# Antibody variants against cell division protein ZapC

The starting design is an antibody Fv with no reliably predicted way of sitting on its target, the cell division protein ZapC of Idiomarina loihiensis. All structures and binding outcomes here are computed, with no experiment behind them.

Target: MESESHWLWLFNTESGKLSVKLSDTDVFDTPYKPSQLVNIHFNEQMMDIEDATTFQIVSETLEAYPADKMPCAPQNAALNATAWCRFGRPQMPQSWHFQKSDISEWPLERRLCELNSGFDQGLFLILDTDDEFATCLLLSEGMQLSAIKSLRQYHVIKVTLNRLLPATVDLALSAQSNWGQQLA

Starting design: VH: QVQLVQSGAEVKKPGASVKLSCKASGYTFTEYYINWVRQAPGKGLEWIAYIKPSKGRTYYNEKFQGRATLTADKSTSTAYMQLSSLRSEDTAVYFCARDTPRYWLYGWFDYWGQGTTVTVSS VL: DIVMTQSPSSLSASVGDRVTITCQASQGISSYVAWYQQKPGKAPKALIYSASQLYSGVPDRFTGSGSGTDFTLTISSLQPEDFADYFCQQHNSFPYTFGGGTKVEIK

Predicted starting complex, target first:
């Protein structure tokens, strides 16, 4: 990951594929379809410093966890998160898939959460929050939402803040530090 | 060109209130947070609160909660801070400052207003 | 509240010198540190965000480094216009808090 400032966004209008050119020989494909994206009217576009910084911080955040506690490669999660932050279409909330929590406020520094569909409970990276909602990227390999719907890894869903649960990996760490005391 | 222009100096007595303004230009006002920070004479900086003008979401430093009130007028691209029950220790320069809309890059201030001096003396 | 302990509180240096300013956070804050320059009677100006990212238009003689609790601002070759106060700020957790500042005087 040596020079994120040399990375390029690529968009292939025939395949509809949004990608990152990491080097002359390495291209990372995002899983997002054009219907999920905005501002994709380009063939090549330099990754700007804010994108590169987002990638760096997301990578560092996920790499701080023990590798056996992360269901994803931190680099892959960070590339997809950066792509969504830049090009993701605003989502309609889909809170009805998930059980409510007691949370009335969510600290900005808490970047991981879990959502519980009643069928499955998945680990998510928070990409954005506002007054009412969180936009969440699935880190787990997949998550059943209902009898007939699943969410695939790195795909994004928007929910009201009262659906967010503290991530299990953060609860384990909070039992060993003051970090978890910010949950209230 | 991004610019934050603040209201003029204020002199107040203890117990009074003050309402400061911060007019934004050169960017989409509703997309960025506006933070308020103060600096007492010869002292460091102290964060007060932020507002997101889109829906008026606010968050306050606990030290100022109950005394500070942030509002925003989208039609004039102007943020306001009212500080009540003024004391002599509220004497400071009050700055408004813009915070990036990027969730992962939040919390640092790229553009600052010129500051408004508030003097509280009996 | 996260306390940011900044040192030194003042220093004097000559044009061309390398200057180092440090901040220590009272708990881990990842890379969420910003650095500001403030000249007398003026608002602060951003130099560095996210510990090491140079803000647009800032000369590359300014560098930031660190992660966790220990952070450093370095000016590689001090210029006359660098006479100012410098502050670190953590932007990890509310309330945002600032270091006590470092006055850089040019001999």
């Amino acid at each position: 990951m040596e020079s994120e400032s040399h990375w390029l966004w690529l968009f292939n209008t025939e395949s509809g594929k949004l990608s990152v050119k990491l080097s002359d020989t390495d291209v990372f494909d995002t899983p997002y379809k054009p219907s999920q994206l905005v501002n994709i009217h380009f063939n090549e576009q330099m990754m700007d410093i804010e994108d590169a910084t987002t990638f760096q911080i997301v990578s560092e955040t996920l790499e701080a966890y023990p590798a056996d506690k992360m269901p994803c490669a931190p680099q892959n999660a960070a590339l997809n998160a950066t792509a969504w932050c830049r090009f993701g279409r605003p989502q309609m909330p889909q809170s009805w898939h998930f059980q409510k929590s007691d949370i009335s406020e969510w600290p900005l520094e808490r970047r991981l959460c879990e959502l519980n569909s009643g069928f499955d409970q998945g680990l998510f990276l928070i990409l954005d929050t506002d007054d009412e909602f969180a936009t969440c990227l699935l880190l787990s390999e997949g998550m059943q939402l209902s009898a007939i719907k699943s969410l695939r890894q790195y795909h994004v869903i928007k929910v009201t803040l009262n659906r967010l649960l503290p991530a299990t990996v953060d609860l384990a760490l909070s039992a060993q530090s003051n970090w978890g005391q910010q949950l209230a | 060109q991004v610019q934050l222009v603040q209201s003029g100096a204020e002199v107040k007595k203890p117990g009074a209130s003050v309402k400061l303004s911060c007019k934004a230009s050169g960017y989409t006002f509703t997309e960025y947070y506006i933070n308020w920070v103060r600096q007492a004479p010869g002292k460091g900086l102290e964060w007060i609160a932020y507002i997101k003008p889109s829906k008026g979401r606010t968050y306050y430093n606990e030290k100022f909660q109950g005394r500070a009130t942030l509002t925003a007028d989208k039609s004039t691209s102007t943020a306001y801070m009212q500080l009540s029950s003024l004391r002599s220790e509220d004497t400071a320069v009050y700055f408004c400052a813009r915070d990036t809309p990027r969730y992962w890059l939040y919390g640092w201030f790229d553009y600052w207003g010129q500051g408004t001096t508030v003097t509280v003396s009996s | 509240d996260i306390v940011m302990t900044q040192s030194p509180s003042s220093l004097s240096a000559s044009v061309g010198d390398r200057v180092t300013i440090t901040c220590q956070a009272s708990q881990g804050i990842s890379s969420y540190v910003a650095w500001y320059q403030q000249k007398p009677g003026k608002a602060p100006k951003a130099l560095i965000y996210s510990a090491s990212q140079l803000y647009s238009g800032v000369p590359d003689r300014f560098t930031g480094s660190g992660s966790g609790t220990d952070f450093t601002l370095t000016i590689s070759s001090l210029q006359p216009e660098d006479f100012a106060d410098y502050f670190c700020q953590q932007h990890n957790s509310f309330p945002y808090t600032f270091g006590g500042g470092t006055k850089v005087e040019i001999k």

Numbering runs sequentially along each chain, and VH and VL mark the binder's heavy and light chains.

1. Does VH Y103A, which trims a CDR-H3 tyrosine whose contacts cannot be assigned, compromise binding? Yes, predicted binding falls, and the start remains the incumbent, our best design so far. The mutant also lacks a settled pose, so contacts cannot tell us why.

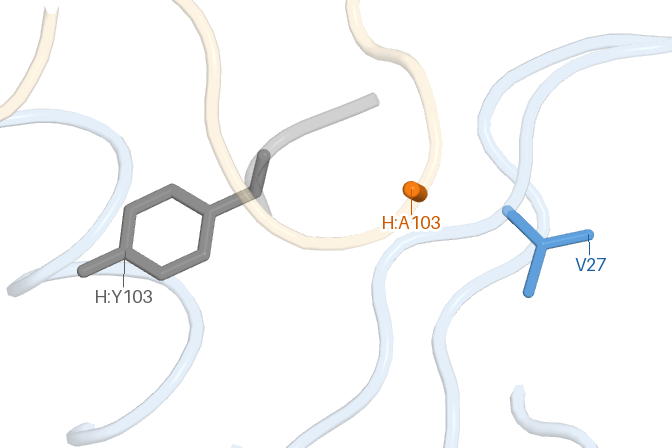
VH Y103A near target Val27, with the old binder laid onto the new pose, the old side chain gray, the new orange and target residues blue. The close-ups each come from a single predicted structure, whose polar contacts are dashed; some don't hold up in repeat predictions, and the text doesn't count them.

2. VH Tyr50, in CDR-H2, likewise has no assignable partners. Would the Y50R mutant bind more weakly or more strongly? Far more strongly, by prediction, and it becomes the incumbent. The complex now has a credible pose, yet Arg50 makes no lasting contact with ZapC, so its benefit may be indirect.

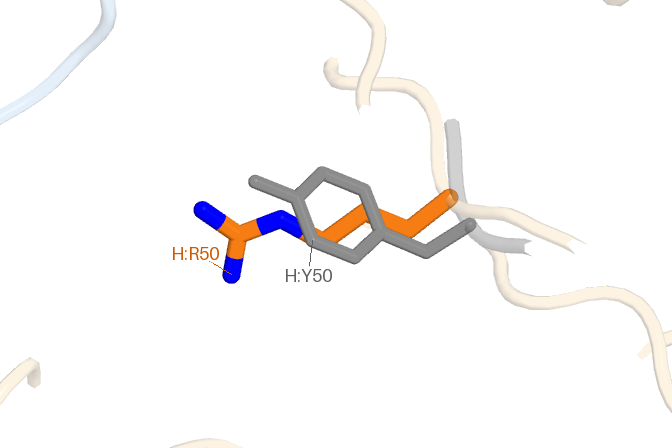
VH Y50R, with no target residue near enough to draw.

3. VH Arg57 in CDR-H2 lies against target Asp131 and salt-bridges Glu132, while VL Asn92 in CDR-L3 grazes target Leu108, Glu109 and Arg111. Do VH R57H and VL N92Y together damage binding? They don't; predicted binding holds about steady, and the incumbent stays. His57 hydrogen-bonds to Asp131 and Tyr92 rests on Glu109. Elsewhere, CDR-H3 gains hydrogen bonds to target Arg111 but loses a salt bridge to Asp48. Gains may offset losses, though neither swap can be judged alone.

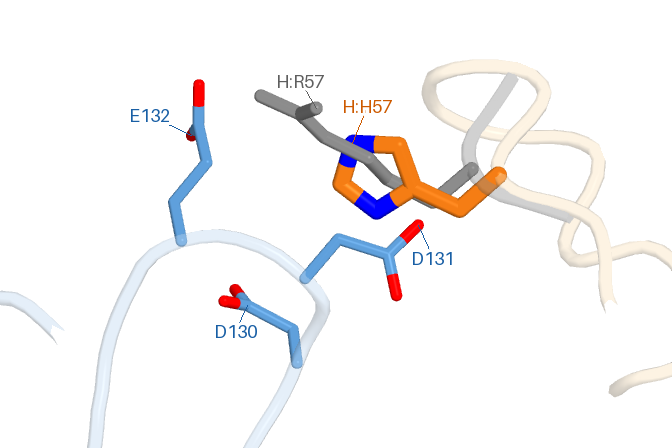
VH R57H beside target Asp130, Asp131 and Glu132.

4. In the incumbent, VH Tyr103 lies across target Arg111 and the strand from Ile126 to Thr129. Might Y103H be expected to bind more poorly? Yes, far more poorly, and it is dropped. No dependable pose remains, which suggests that the smaller, more polar ring cannot anchor the loop on this strand.

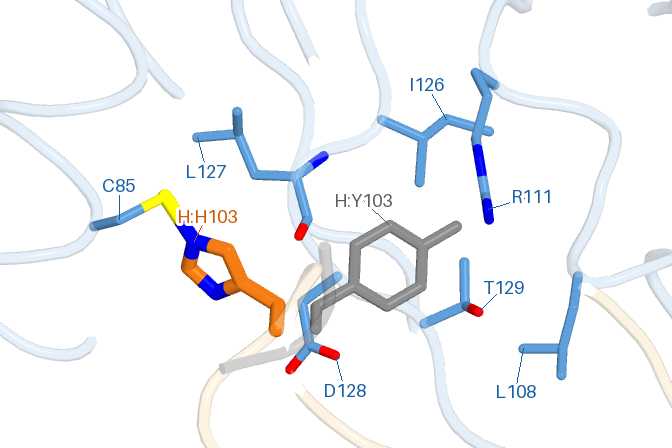
VH Y103H among target Cys85, Leu108, Arg111 and Ile126 to Thr129.

5. VH Tyr106, in CDR-H3, hydrogen-bonds to target Asp128. With Y106Q, would the complex be more or less stable? Much more stable in the model, and the swap is carried forward. Gln106 only brushes target Leu108, but VH Tyr103 now presses against that leucine and hydrogen-bonds to its backbone. Removing a rigid ring may let the loop settle better.

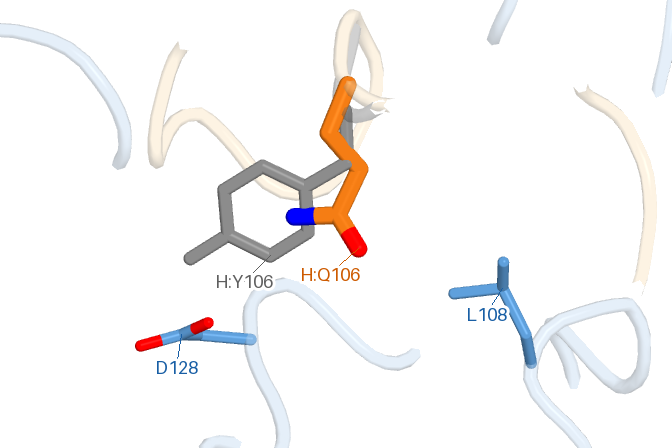
VH Y106Q with target Leu108 and Asp128.

6. VH Tyr103 now touches target Leu108 as well as Arg111 and the strand. Does Y103E compromise binding? Yes, the predicted loss is large, and the incumbent stands. Glu103 meets target Cys85, Leu127 and Asp128, placing its negative charge beside the aspartate's, while VH Arg57 loses its salt bridges to target Asp131 and Glu132. Repulsion probably compounds the loss of the ring.

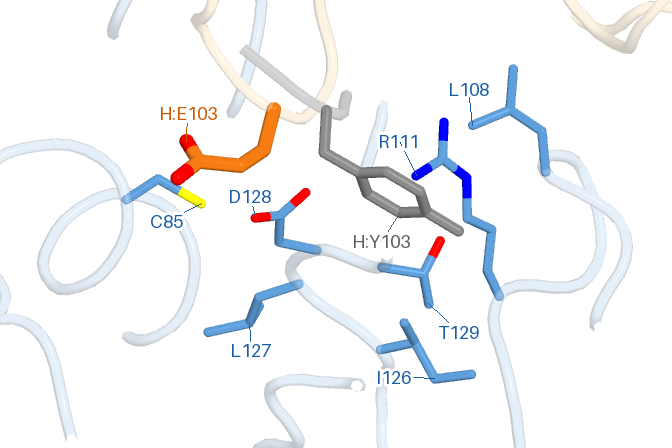
VH Y103E among target Cys85, Leu108, Arg111 and Ile126 to Thr129.

7. VL Phe94, in CDR-L3, leans on target Leu108. Would the F94Y mutant bind more weakly or more strongly? Probably neither; the predictions are roughly equal, so phenylalanine stays. Tyr94 keeps the same contact, suggesting that the hydroxyl adds little. Salt bridges from CDR-H2 to target Asp131 and Glu132 rearrange without evident benefit.

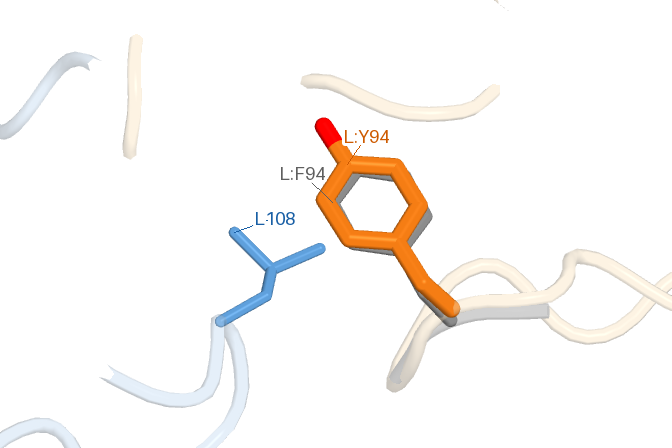
VL F94Y beside target Leu108.

8. Would you judge that Y103W, enlarging the VH ring that covers target Leu108, Arg111 and the strand, damages binding? It does; predicted binding suffers, and tyrosine is retained. Trp103 covers the same residues and hydrogen-bonds to target Thr129, but lacks the bonds to Leu108 and Arg111. VL Tyr32 and Gln53 lose hydrogen bonds too, so the extra bulk may nudge the light chain out of place.

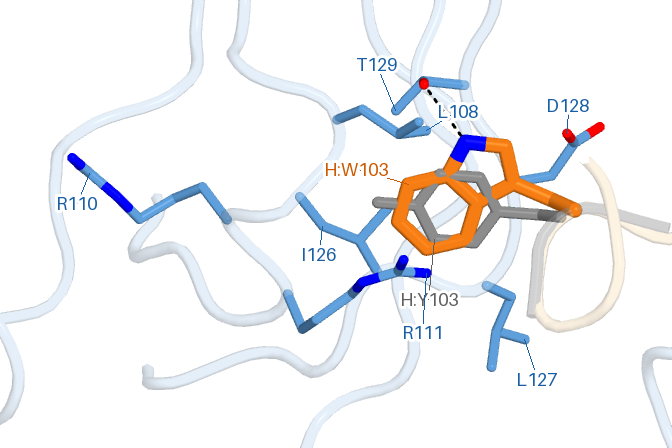
VH Y103W with target Leu108, Arg110, Arg111 and Ile126 to Thr129.

9. VH Trp104, in CDR-H3, nestles among target Ile57, Val58, Thr61, Arg111 and Leu125 and hydrogen-bonds to the Ile126 backbone. Might W104Q bind more poorly? Yes, much poorer binding is expected, and the swap is discarded. The pose becomes uncertain, presumably because a polar glutamine cannot fill this largely hydrophobic pocket.

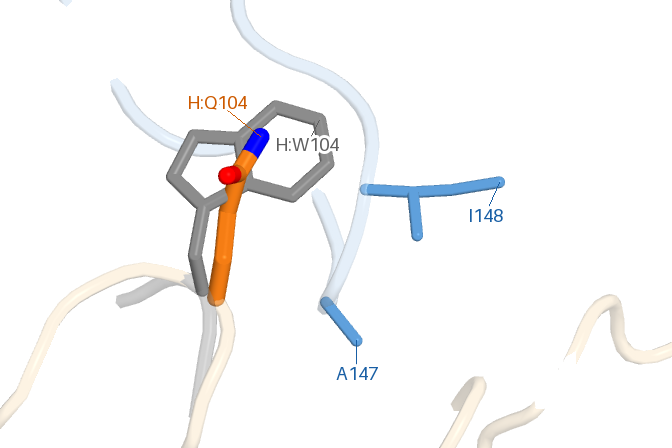
VH W104Q near target Ala147 and Ile148, with the old binder laid onto the new pose.

10. VL Gln53, in CDR-L2, touches target Thr53 and hydrogen-bonds to Gln56, both helical residues. If Q53Y went in, would the complex be more or less stable? About equally stable, as modelled, so the incumbent remains. Tyr53 rests on both residues, perhaps making up in packing for the missing bond. VH Tyr103 also lets go of target Leu108, so that contact seems dispensable.

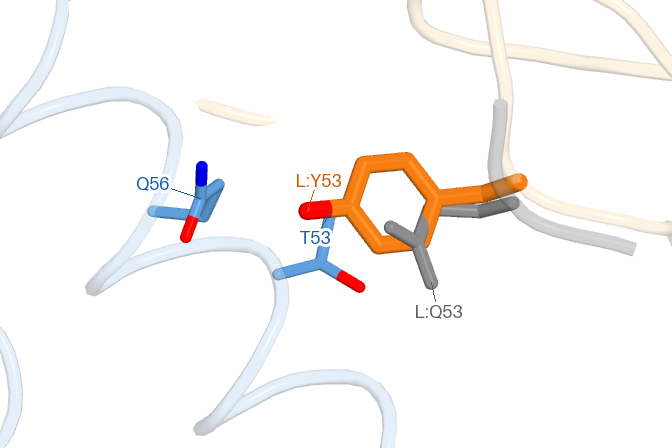
VL Q53Y beside target Thr53 and Gln56.

11. Does VL Q53T, shortening that same side chain beside target Thr53 and Gln56, compromise binding? No, it is a predicted improvement and becomes the incumbent. The new threonine sits against target Ile49 and hydrogen-bonds to target Thr53, while VH Lys55 gains a salt bridge to target Glu132. A compact residue offering both a methyl and a hydroxyl seems to suit this helix.

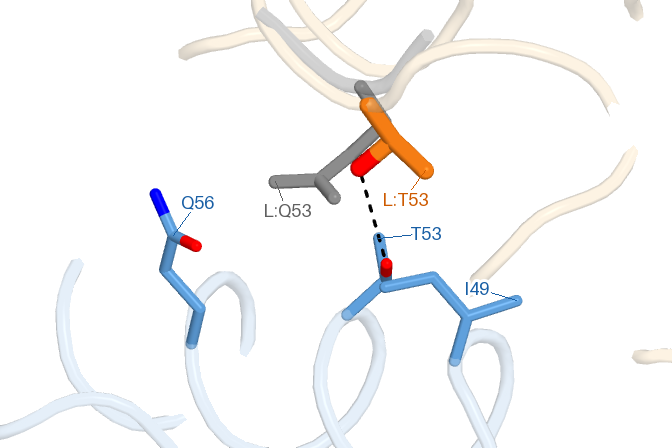
VL Q53T with target Ile49, Thr53 and Gln56.

12. VH Gln106 just skims target Leu108. Would the Q106R mutant bind more weakly or more strongly? Probably neither; computed binding is about level, and glutamine stays. Arg106 hydrogen-bonds to the backbone of target Thr129, but VH Tyr103 loses its backbone bond to target Arg111, and the CDR-H2 salt bridges shuffle. Either flexible polar side chain apparently fits here.

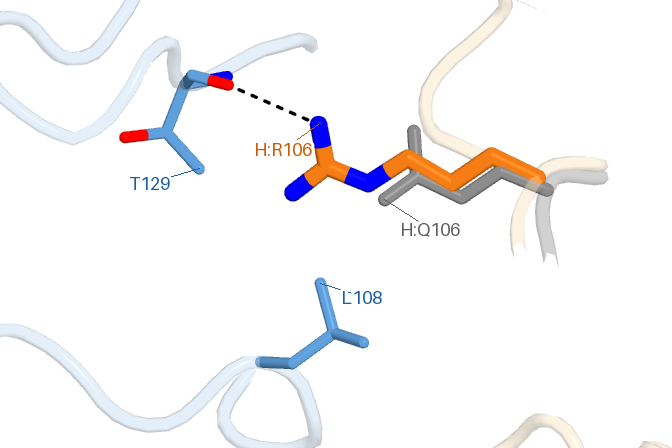
VH Q106R with target Leu108 and Thr129.

13. VH Trp104 still fills its pocket, now touching target Leu127 too. Would you judge that W104F damages binding? It does, though the predicted loss is slight; the incumbent holds. Phe104 keeps target Ile57, Val58, Leu125 and Leu127 and adds Thr54 and Cys85, but gives up Thr61, Arg111 and the bond to Ile126. Aromatic packing probably supplies most of what this pocket needs.

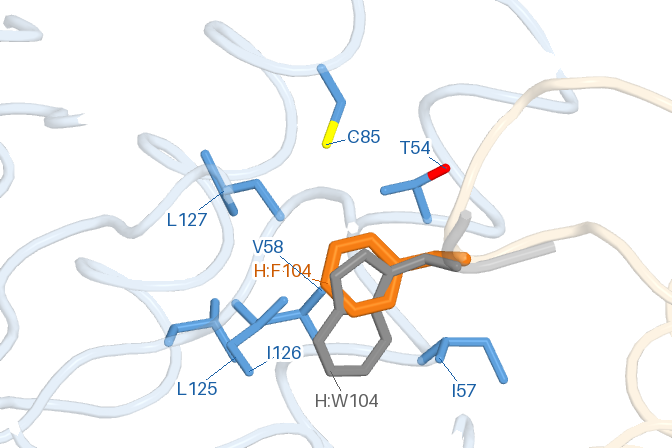
VH W104F among target Thr54, Ile57, Val58, Cys85 and Leu125 to Leu127.

14. VL Gln27, in CDR-L1, has no consistent partner on ZapC. Might Q27S bind more poorly? No; similar binding is expected, and the incumbent is kept. Ser27 has no regular partner either, which likely explains the indifference, although VH Tyr103 loses its packing against target Leu108.

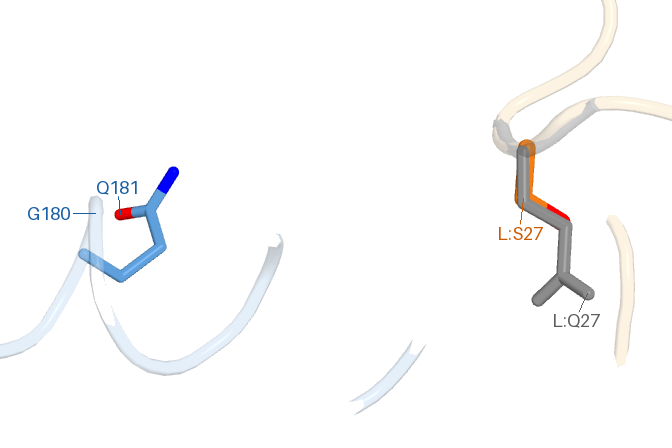
VL Q27S near target Gly180 and Gln181.

The best design overall carries VH Y50R, VH Y106Q and VL Q53T. It has a confidently modelled interface and is predicted to bind far better than the start.

Final design: VH: QVQLVQSGAEVKKPGASVKLSCKASGYTFTEYYINWVRQAPGKGLEWIARIKPSKGRTYYNEKFQGRATLTADKSTSTAYMQLSSLRSEDTAVYFCARDTPRYWLQGWFDYWGQGTTVTVSS VL: DIVMTQSPSSLSASVGDRVTITCQASQGISSYVAWYQQKPGKAPKALIYSASTLYSGVPDRFTGSGSGTDFTLTISSLQPEDFADYFCQQHNSFPYTFGGGTKVEIK

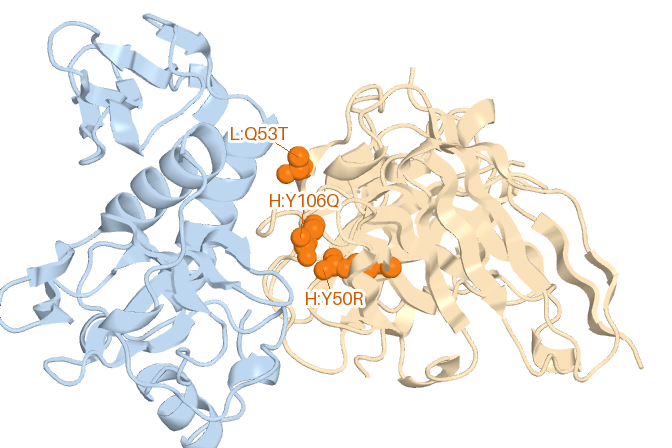
The final complex, with ZapC pale blue, the binder pale orange and side chains that differ from the start as orange spheres.

What, then, does ZapC want from a binder? The predictions favor two aromatic anchors in CDR-H3: tyrosine at VH 103, across the target's Ile126 to Thr129 strand, and tryptophan at VH 104, in the pocket between helix and strand, where phenylalanine is a close second. Around them, positive side chains meet acidic patches, with VH Lys55 and Arg57 at the target's Asp131 and Glu132 loop and VH Arg102 at target Glu50 and Asp51. VL Tyr32 covers target Ile57 and Arg111, while VL Phe94 and Tyr96 cover target Leu108.

The models also prefer threonine at VL 53, arginine over tyrosine at VH 50, and a flexible polar residue over tyrosine at VH 106. They argue against shrinking or enlarging VH Tyr103, placing an acid there beside target Asp128, or putting a polar side chain such as glutamine in place of VH Trp104.